# A nanobody against a Derxia DUF6156 family protein

A lysine stands out at this site, a positive charge set between a valine and a leucine on a loop beside mostly hydrophobic strands. The target was a DUF6156 family protein from Derxia, possibly a single domain of it, and the binder was a nanobody. All structures and binding effects described here were computed, and none was measured.

Target sequence: MTVTTDTPVLRHFVTYTGVKLPLKLLDEVPESGLSNRNTFFRGWFDAEERVVKIEKSVYGEVELRHSYDYHPNGRVAKAVIELADEQTTVMTFDEDGGLLSSETSETDED

Starting nanobody: QVQLVESGGGLVQPGRSLRLSCAASGYNVNVTYTAWYRQAPGKQRELVASIDILKKINYADSVKGRFTISRDNGKNTVYLQMNSLKPEDTAVYYCNVDYGDYWGQGTQVTVSS

In silico complex, binder last:
Amino acid sequence: MTVTTDTPVLRHFVTYTGVKLPLKLLDEVPESGLSNRNTFFRGWFDAEERVVKIEKSVYGEVELRHSYDYHPNGRVAKAVIELADEQTTVMTFDEDGGLLSSETSETDED
Amino acid sequence: QVQLVESGGGLVQPGRSLRLSCAASGYNVNVTYTAWYRQAPGKQRELVASIDILKKINYADSVKGRFTISRDNGKNTVYLQMNSLKPEDTAVYYCNVDYGDYWGQGTQVTVSS
Repeated sequence: MTVTTDTPVLRHFVTYTGVKLPLKLLDEVPESGLSNRNTFFRGWFDAEERVVKIEKSVYGEVELRHSYDYHPNGRVAKAVIELADEQTTVMTFDEDGGLLSSETSETDED
Repeated sequence: QVQLVESGGGLVQPGRSLRLSCAASGYNVNVTYTAWYRQAPGKQRELVASIDILKKINYADSVKGRFTISRDNGKNTVYLQMNSLKPEDTAVYYCNVDYGDYWGQGTQVTVSS
């Protein structure tokens, strides 16, 4: 018996456009193409090739992380935005892209 | 709920400066695309300046070098510093958050002798 588990596919990118969520990651490179880069993006993509998680790496540290859930129509339903050692913001959206809620909390440290 | 309140407009002489403020509530400016637009009577709204989700800034060519967009996360406010004002900068200035097309009521800037 097989339980189907969608494991997101990791891809790497050099840049982005950021007018709307989710960020559009641009200039994909293989992992071997990262050796001389101080800044790059990791994107995890679901089976429908929608980005579900983004990390911005700066000098080997994750500077921010985004996580996304989607409506059946493919528009973002929820975004979780984590800024390293600062804040986490959770936003929810209706099916037409309208902002329903935005709540910010301090990032907890262990 | 999302609210945007613009302030800082007024009547000024050419060459003077103004700082516009867009005070936000219901969302966090640090994680949001924010833009300043302006609209003169009978004209279409035009983009003046924007700061994107990852803090990348863009300006209209007509204001580059004179205007500066910035944000203060502690006050949840986005600013537009307008230097070397010209009569052609006369307009109602609006701030906009593109997550559902939220706009403020606008603030009038008039540059004249």

Numbering runs sequentially along each chain, without an antibody scheme. Substitutions always refer to the binder, and each design was built from and compared with the working design, the best so far.

## The CDR loops

The first design combined N28G, I53L and Y102V. In CDR1, N28 had hydrogen-bonded to target T104. In CDR2, I53 had made a backbone-to-backbone hydrogen bond with target G18 and rested against K20, L21 and L23, while Y102 in CDR3 had no lasting contact. The set was predicted to be harmful. The binder could not be placed reliably, and no single substitution could be blamed.

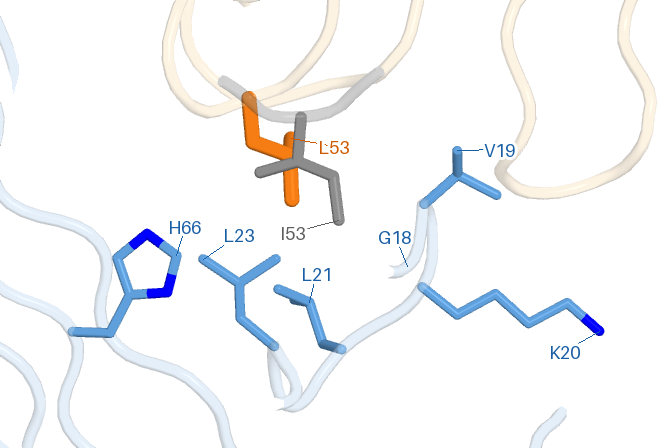
I53L beside target G18, V19, K20, L21, L23 and H66, with the old side chain gray, the new one orange and target residues blue. Throughout, dashed lines are the polar contacts of just the one model drawn; the text follows the consensus of the predictions, so the two can differ.

Next came G26E, D52G and Y99L. G26 had grazed target S102, D52 had lain against and hydrogen-bonded to target Y16, and Y99 had leaned on target L21. These too were predicted to be harmful, leaving the binding position uncertain. Glycine cannot supply the aspartate's side-chain hydrogen bond, though the other changes may have contributed.

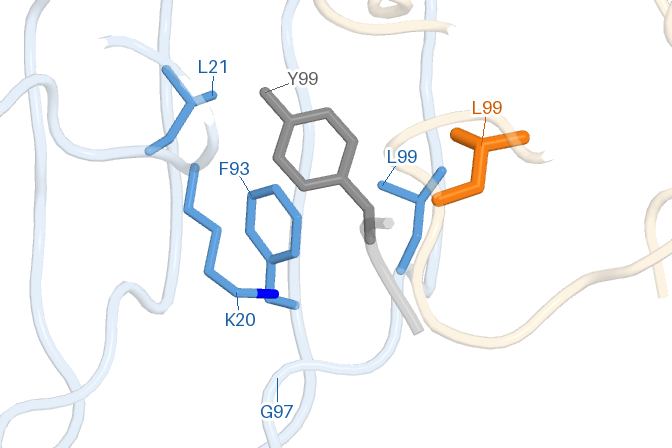
Y99L, with the variant laid onto the earlier design's pose, near target K20, L21, F93, G97 and L99.

Y99D alone replaced the ring that had leaned on target L21. It was predicted to be helpful and entered the working design. D99 lay against target V19 and K20, and binder Y27 gained contact with target L99. A small acidic side chain probably suited the lysine's surroundings better than a bulky ring.

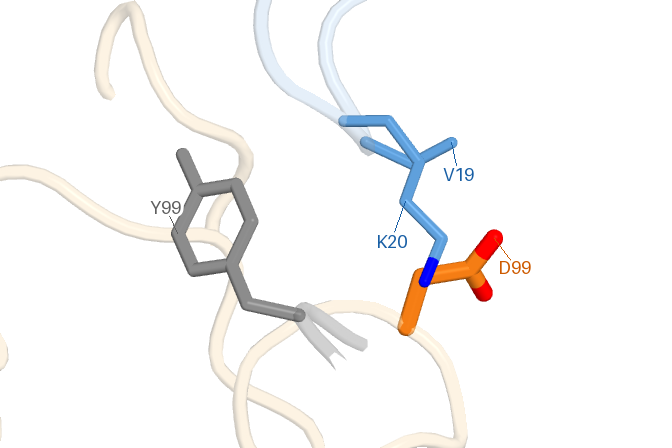
Y99D near target V19 and K20, with the old binder laid onto the new pose.

N58T altered a CDR2 residue with no persistent target contact. Predicted to be harmless but no real gain, it was not kept. The threonine also stayed clear of the target, which likely explained the indifference.

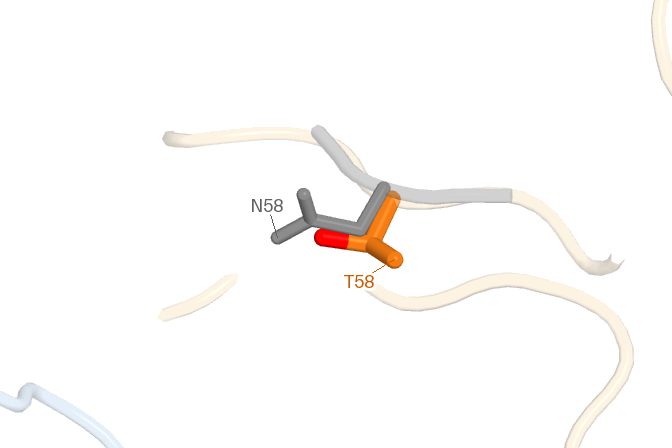
N58T, with no target residue close enough to be drawn.

## Target K20 and Y16

D101S replaced a CDR3 aspartate that had formed a salt bridge with target K20. The prediction was that it was helpful, and it was carried forward. Serine hydrogen-bonded to the same lysine. With binder D98 and D99 nearby, removing a negative charge may have eased repulsion within the loop.

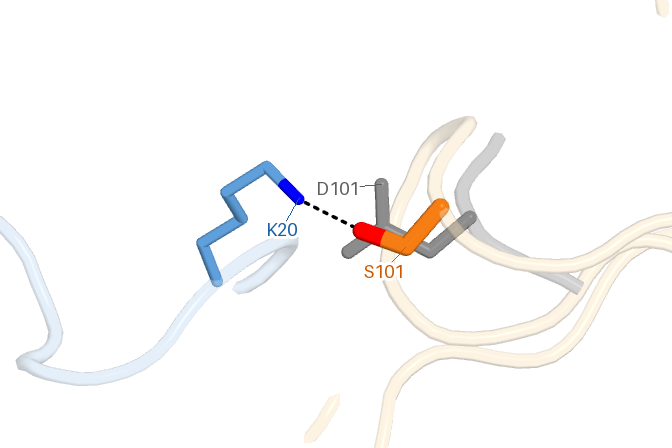
D101S beside target K20.

D52S shortened the CDR2 residue that touched and hydrogen-bonded to target Y16. This was predicted to be very harmful, and no dependable binding position emerged. Serine can hydrogen-bond, so the aspartate's reach or charge seemed to matter, consistent with the earlier design containing D52G.

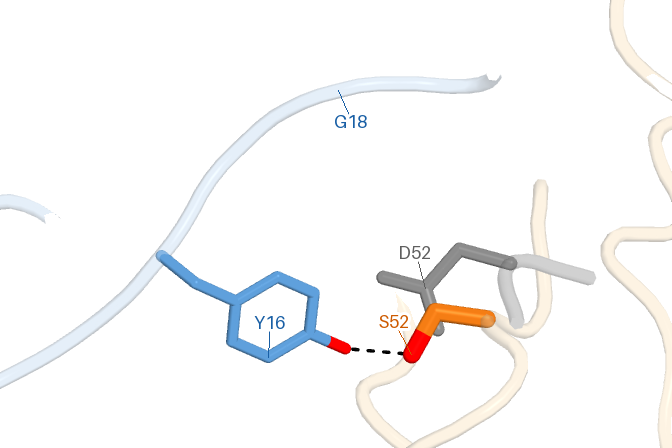
D52S near target Y16 and G18.

K56Y changed a CDR2 lysine that only brushed target Y16. It was predicted to be harmful. The tyrosine made similarly faint contact, and binder D52 gained contact with target G18, so the contacts did not explain the decline.

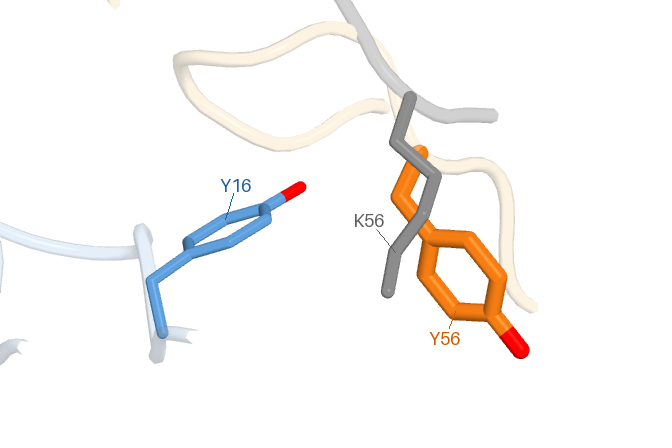
K56Y beside target Y16.

## The hydrophobic patch and its rim

I53F put a ring in place of the isoleucine, which by then nestled against target G18, V19, K20, L21 and L23. The predicted effect was very harmful. Phenylalanine kept the backbone hydrogen bond and reached target H66 and I81, but it no longer packed against G18, and binder D98 lost its salt bridge to K20. The extra bulk may have disturbed the fit along the target loop.

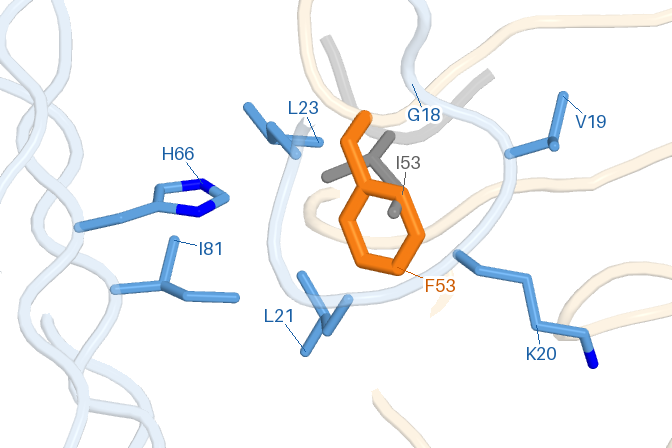
I53F among target G18, V19, K20, L21, L23, H66 and I81.

N30H replaced a CDR1 asparagine hydrogen-bonded to target Q87, and was predicted to be harmful. Histidine rested on target L83 instead, while binder D99 lost contact with K20. The new packing apparently did not repay the lost interactions.

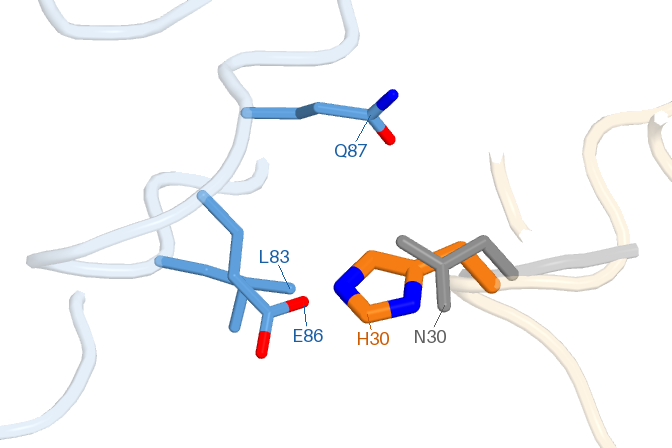
N30H near target L83, E86 and Q87.

L54I, S101T and Y102Q were made together. L54 had sat against target Y16, L23, F41 and L64, S101 had hydrogen-bonded to K20, and Y102 now bonded to the backbone of target L99. The combination was predicted to be very harmful, with no trustworthy placement of the binder. Isoleucine branches closer to the backbone and may have fitted the leucine's niche poorly, but its effect was not isolated.

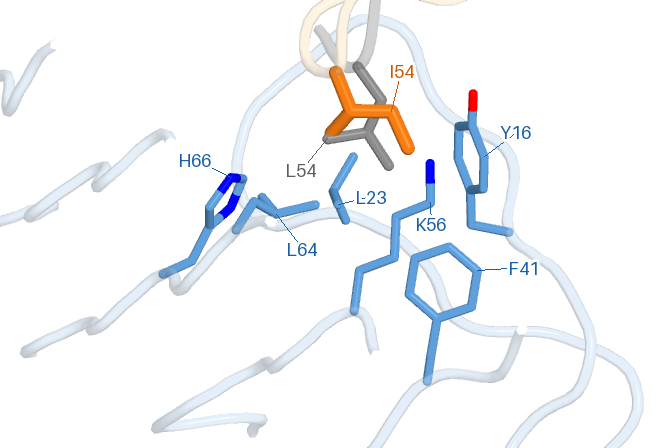
L54I among target Y16, L23, F41, K56, L64 and H66.

## CDR3 and CDR1

S101Q lengthened the residue hydrogen-bonded to target K20. Predicted to be helpful, it joined the working design. Glutamine only skimmed target K20, G97 and G98, while binder N28 gained a hydrogen bond to target T89. The benefit may have been indirect, and a direct bond from position 101 to the lysine appeared dispensable.

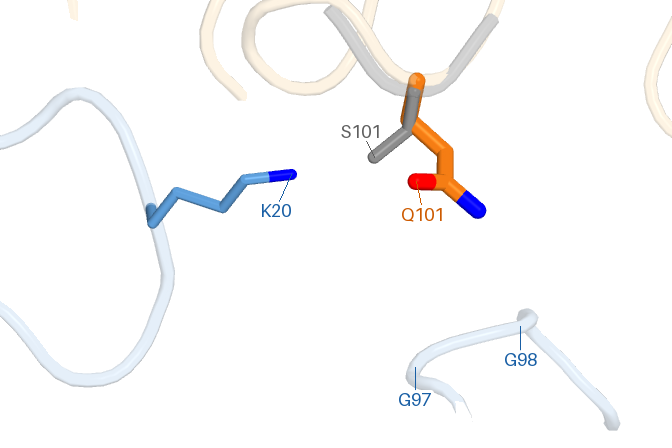
S101Q near target K20, G97 and G98.

Another design combined N30K, G100K and Q101S. N30 had bonded to target Q87, G100 had no regular contact, and Q101 had skimmed K20, G97 and G98. Together they were predicted to be harmless, about level with the working design, and were set aside. K30 met target L83 and formed a salt bridge with E86, S101 regained its bond to K20, and K100 made no lasting contact. Binder V31 lost contact with target M91. Gains and losses may have cancelled.

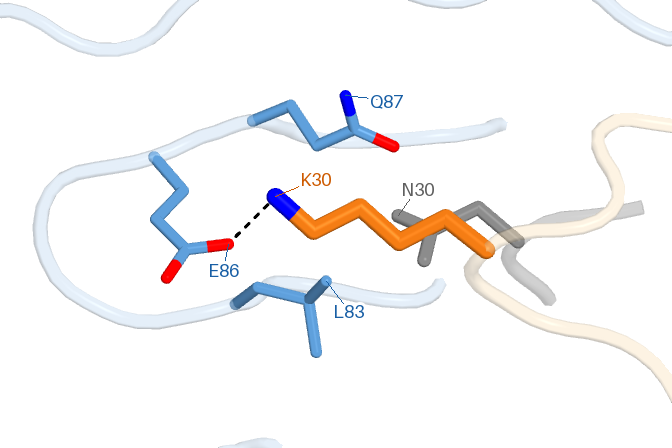
N30K near target L83, E86 and Q87.

T32I, N58T and G100K changed residues that all lacked a steady hold on the target. This set was predicted to be helpful and became the working design. I32 settled against target L21, while T58 and K100 remained unengaged. Elsewhere, binder Y27 gained target F93 and D52 gained G18, though V31 lost M91. Hydrophobic contact from I32 was a plausible cause, but T32I was never tested alone.

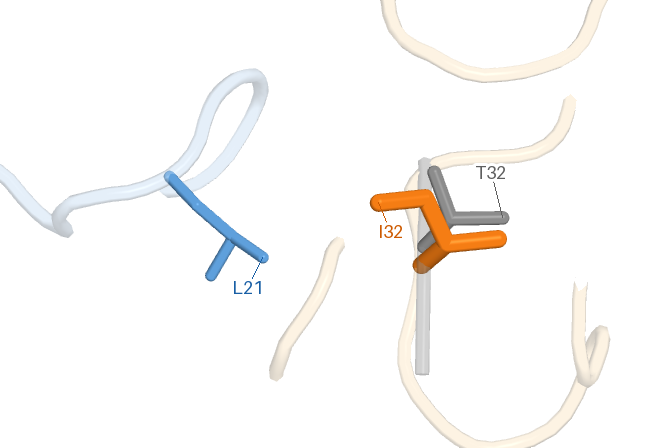
T32I beside target L21.

## CDR2 and the neighbouring loops

Y27K, I53L and Y102I came as a group. Y27 had covered target M91, F93 and L99, I53 had held the loop around G18, and Y102 had bonded to the backbone of L99. They were predicted to be very harmful, and the binder's position became uncertain. A charge on a hydrophobic patch, a reshaped side chain at 53 and a lost hydroxyl could each have contributed.

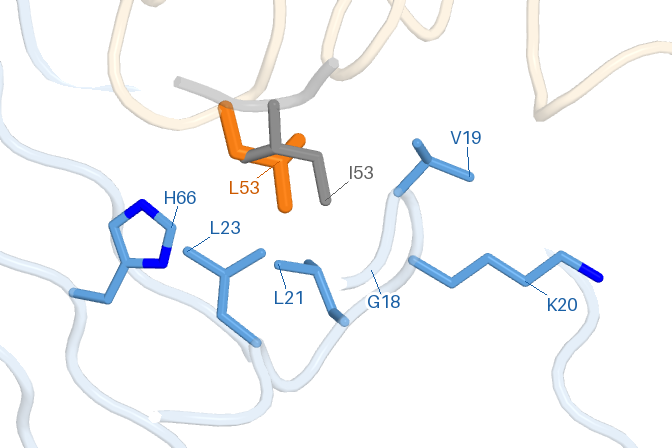
I53L among target G18, V19, K20, L21, L23 and H66.

K55V replaced a CDR2 lysine in glancing contact with target L83. Despite that small footprint, it was predicted to be very harmful. Valine made no lasting contact, binder Y27 lost target F93, and N28 lost hydrogen bonds to Q87 and T89. The substitution may have shifted the loops, since the direct contact explained little.

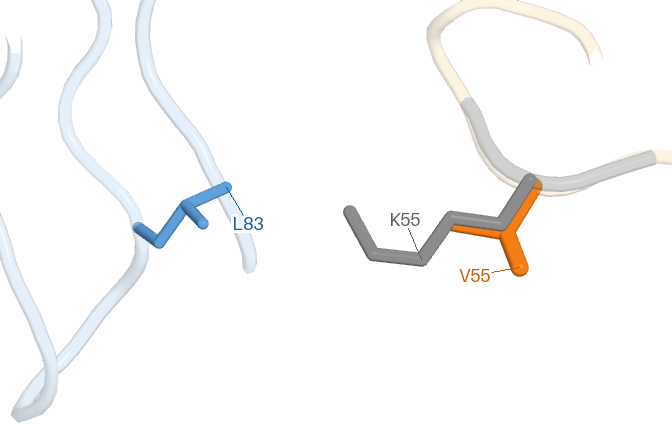
K55V near target L83.

I53N made polar the residue that lay along target G18, V19, K20, L21 and L23. The prediction again was very harmful. Asparagine retained only L23, and the backbone bond to G18 disappeared. Binder Y27 also lost target F93, D52 lost G18, and Y102 lost its bond to L99. Taken with I53F, this suggested that the site needed both hydrophobicity and a particular shape.

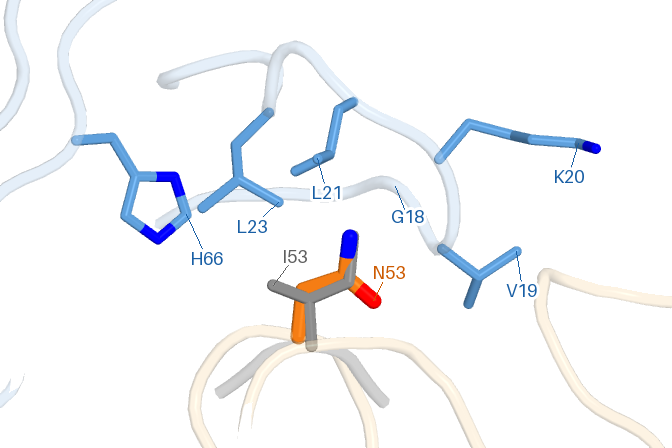
I53N among target G18, V19, K20, L21, L23 and H66.

## The whole interface

The best design carried T32I, N58T, Y99D, G100K and D101Q, the last reached by way of serine. It was predicted to be far better than the start, with a confidently modelled interface.

Final nanobody: QVQLVESGGGLVQPGRSLRLSCAASGYNVNVIYTAWYRQAPGKQRELVASIDILKKITYADSVKGRFTISRDNGKNTVYLQMNSLKPEDTAVYYCNVDDKQYWGQGTQVTVSS

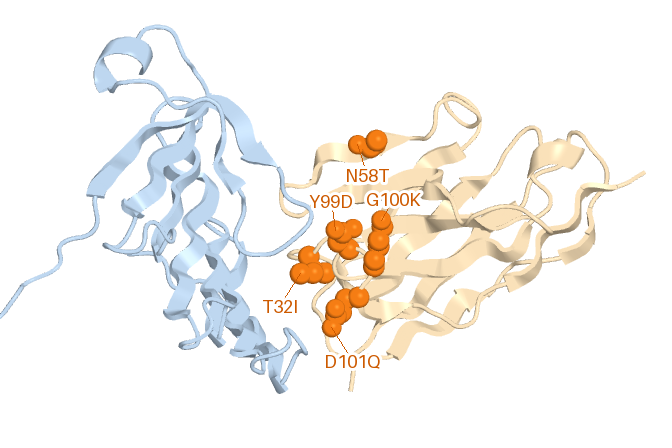
The final complex, with the target pale blue, the binder pale orange and side chains that differ from the start as orange spheres.

The predictions favored a close fit of CDR2 to the target loop and adjoining strands: aspartate at 52 for target Y16, isoleucine at 53 along G18 to L23, and leucine at 54 against Y16, L23, F41 and L64. Around target K20 they favored aspartates at binder 98 and 99, with a neutral polar residue at 101.

In the preferred model, hydrophobic binder residues met hydrophobic target ones: Y27 on M91, F93 and L99, V31 on I81 and T89, I32 on L21, and Y33 on V19. Binder N28 and N30 supplied hydrogen bonds among target E86, Q87, T89 and T104, and Y102 bonded to the backbone of L99. Several of these positions were never varied alone, so their preferences remained tentative.

The predictions argued against serine at 52, phenylalanine or asparagine at 53, and histidine at 30. They also disfavored valine at 55 and tyrosine at 56, even though the original lysines there scarcely reached the target.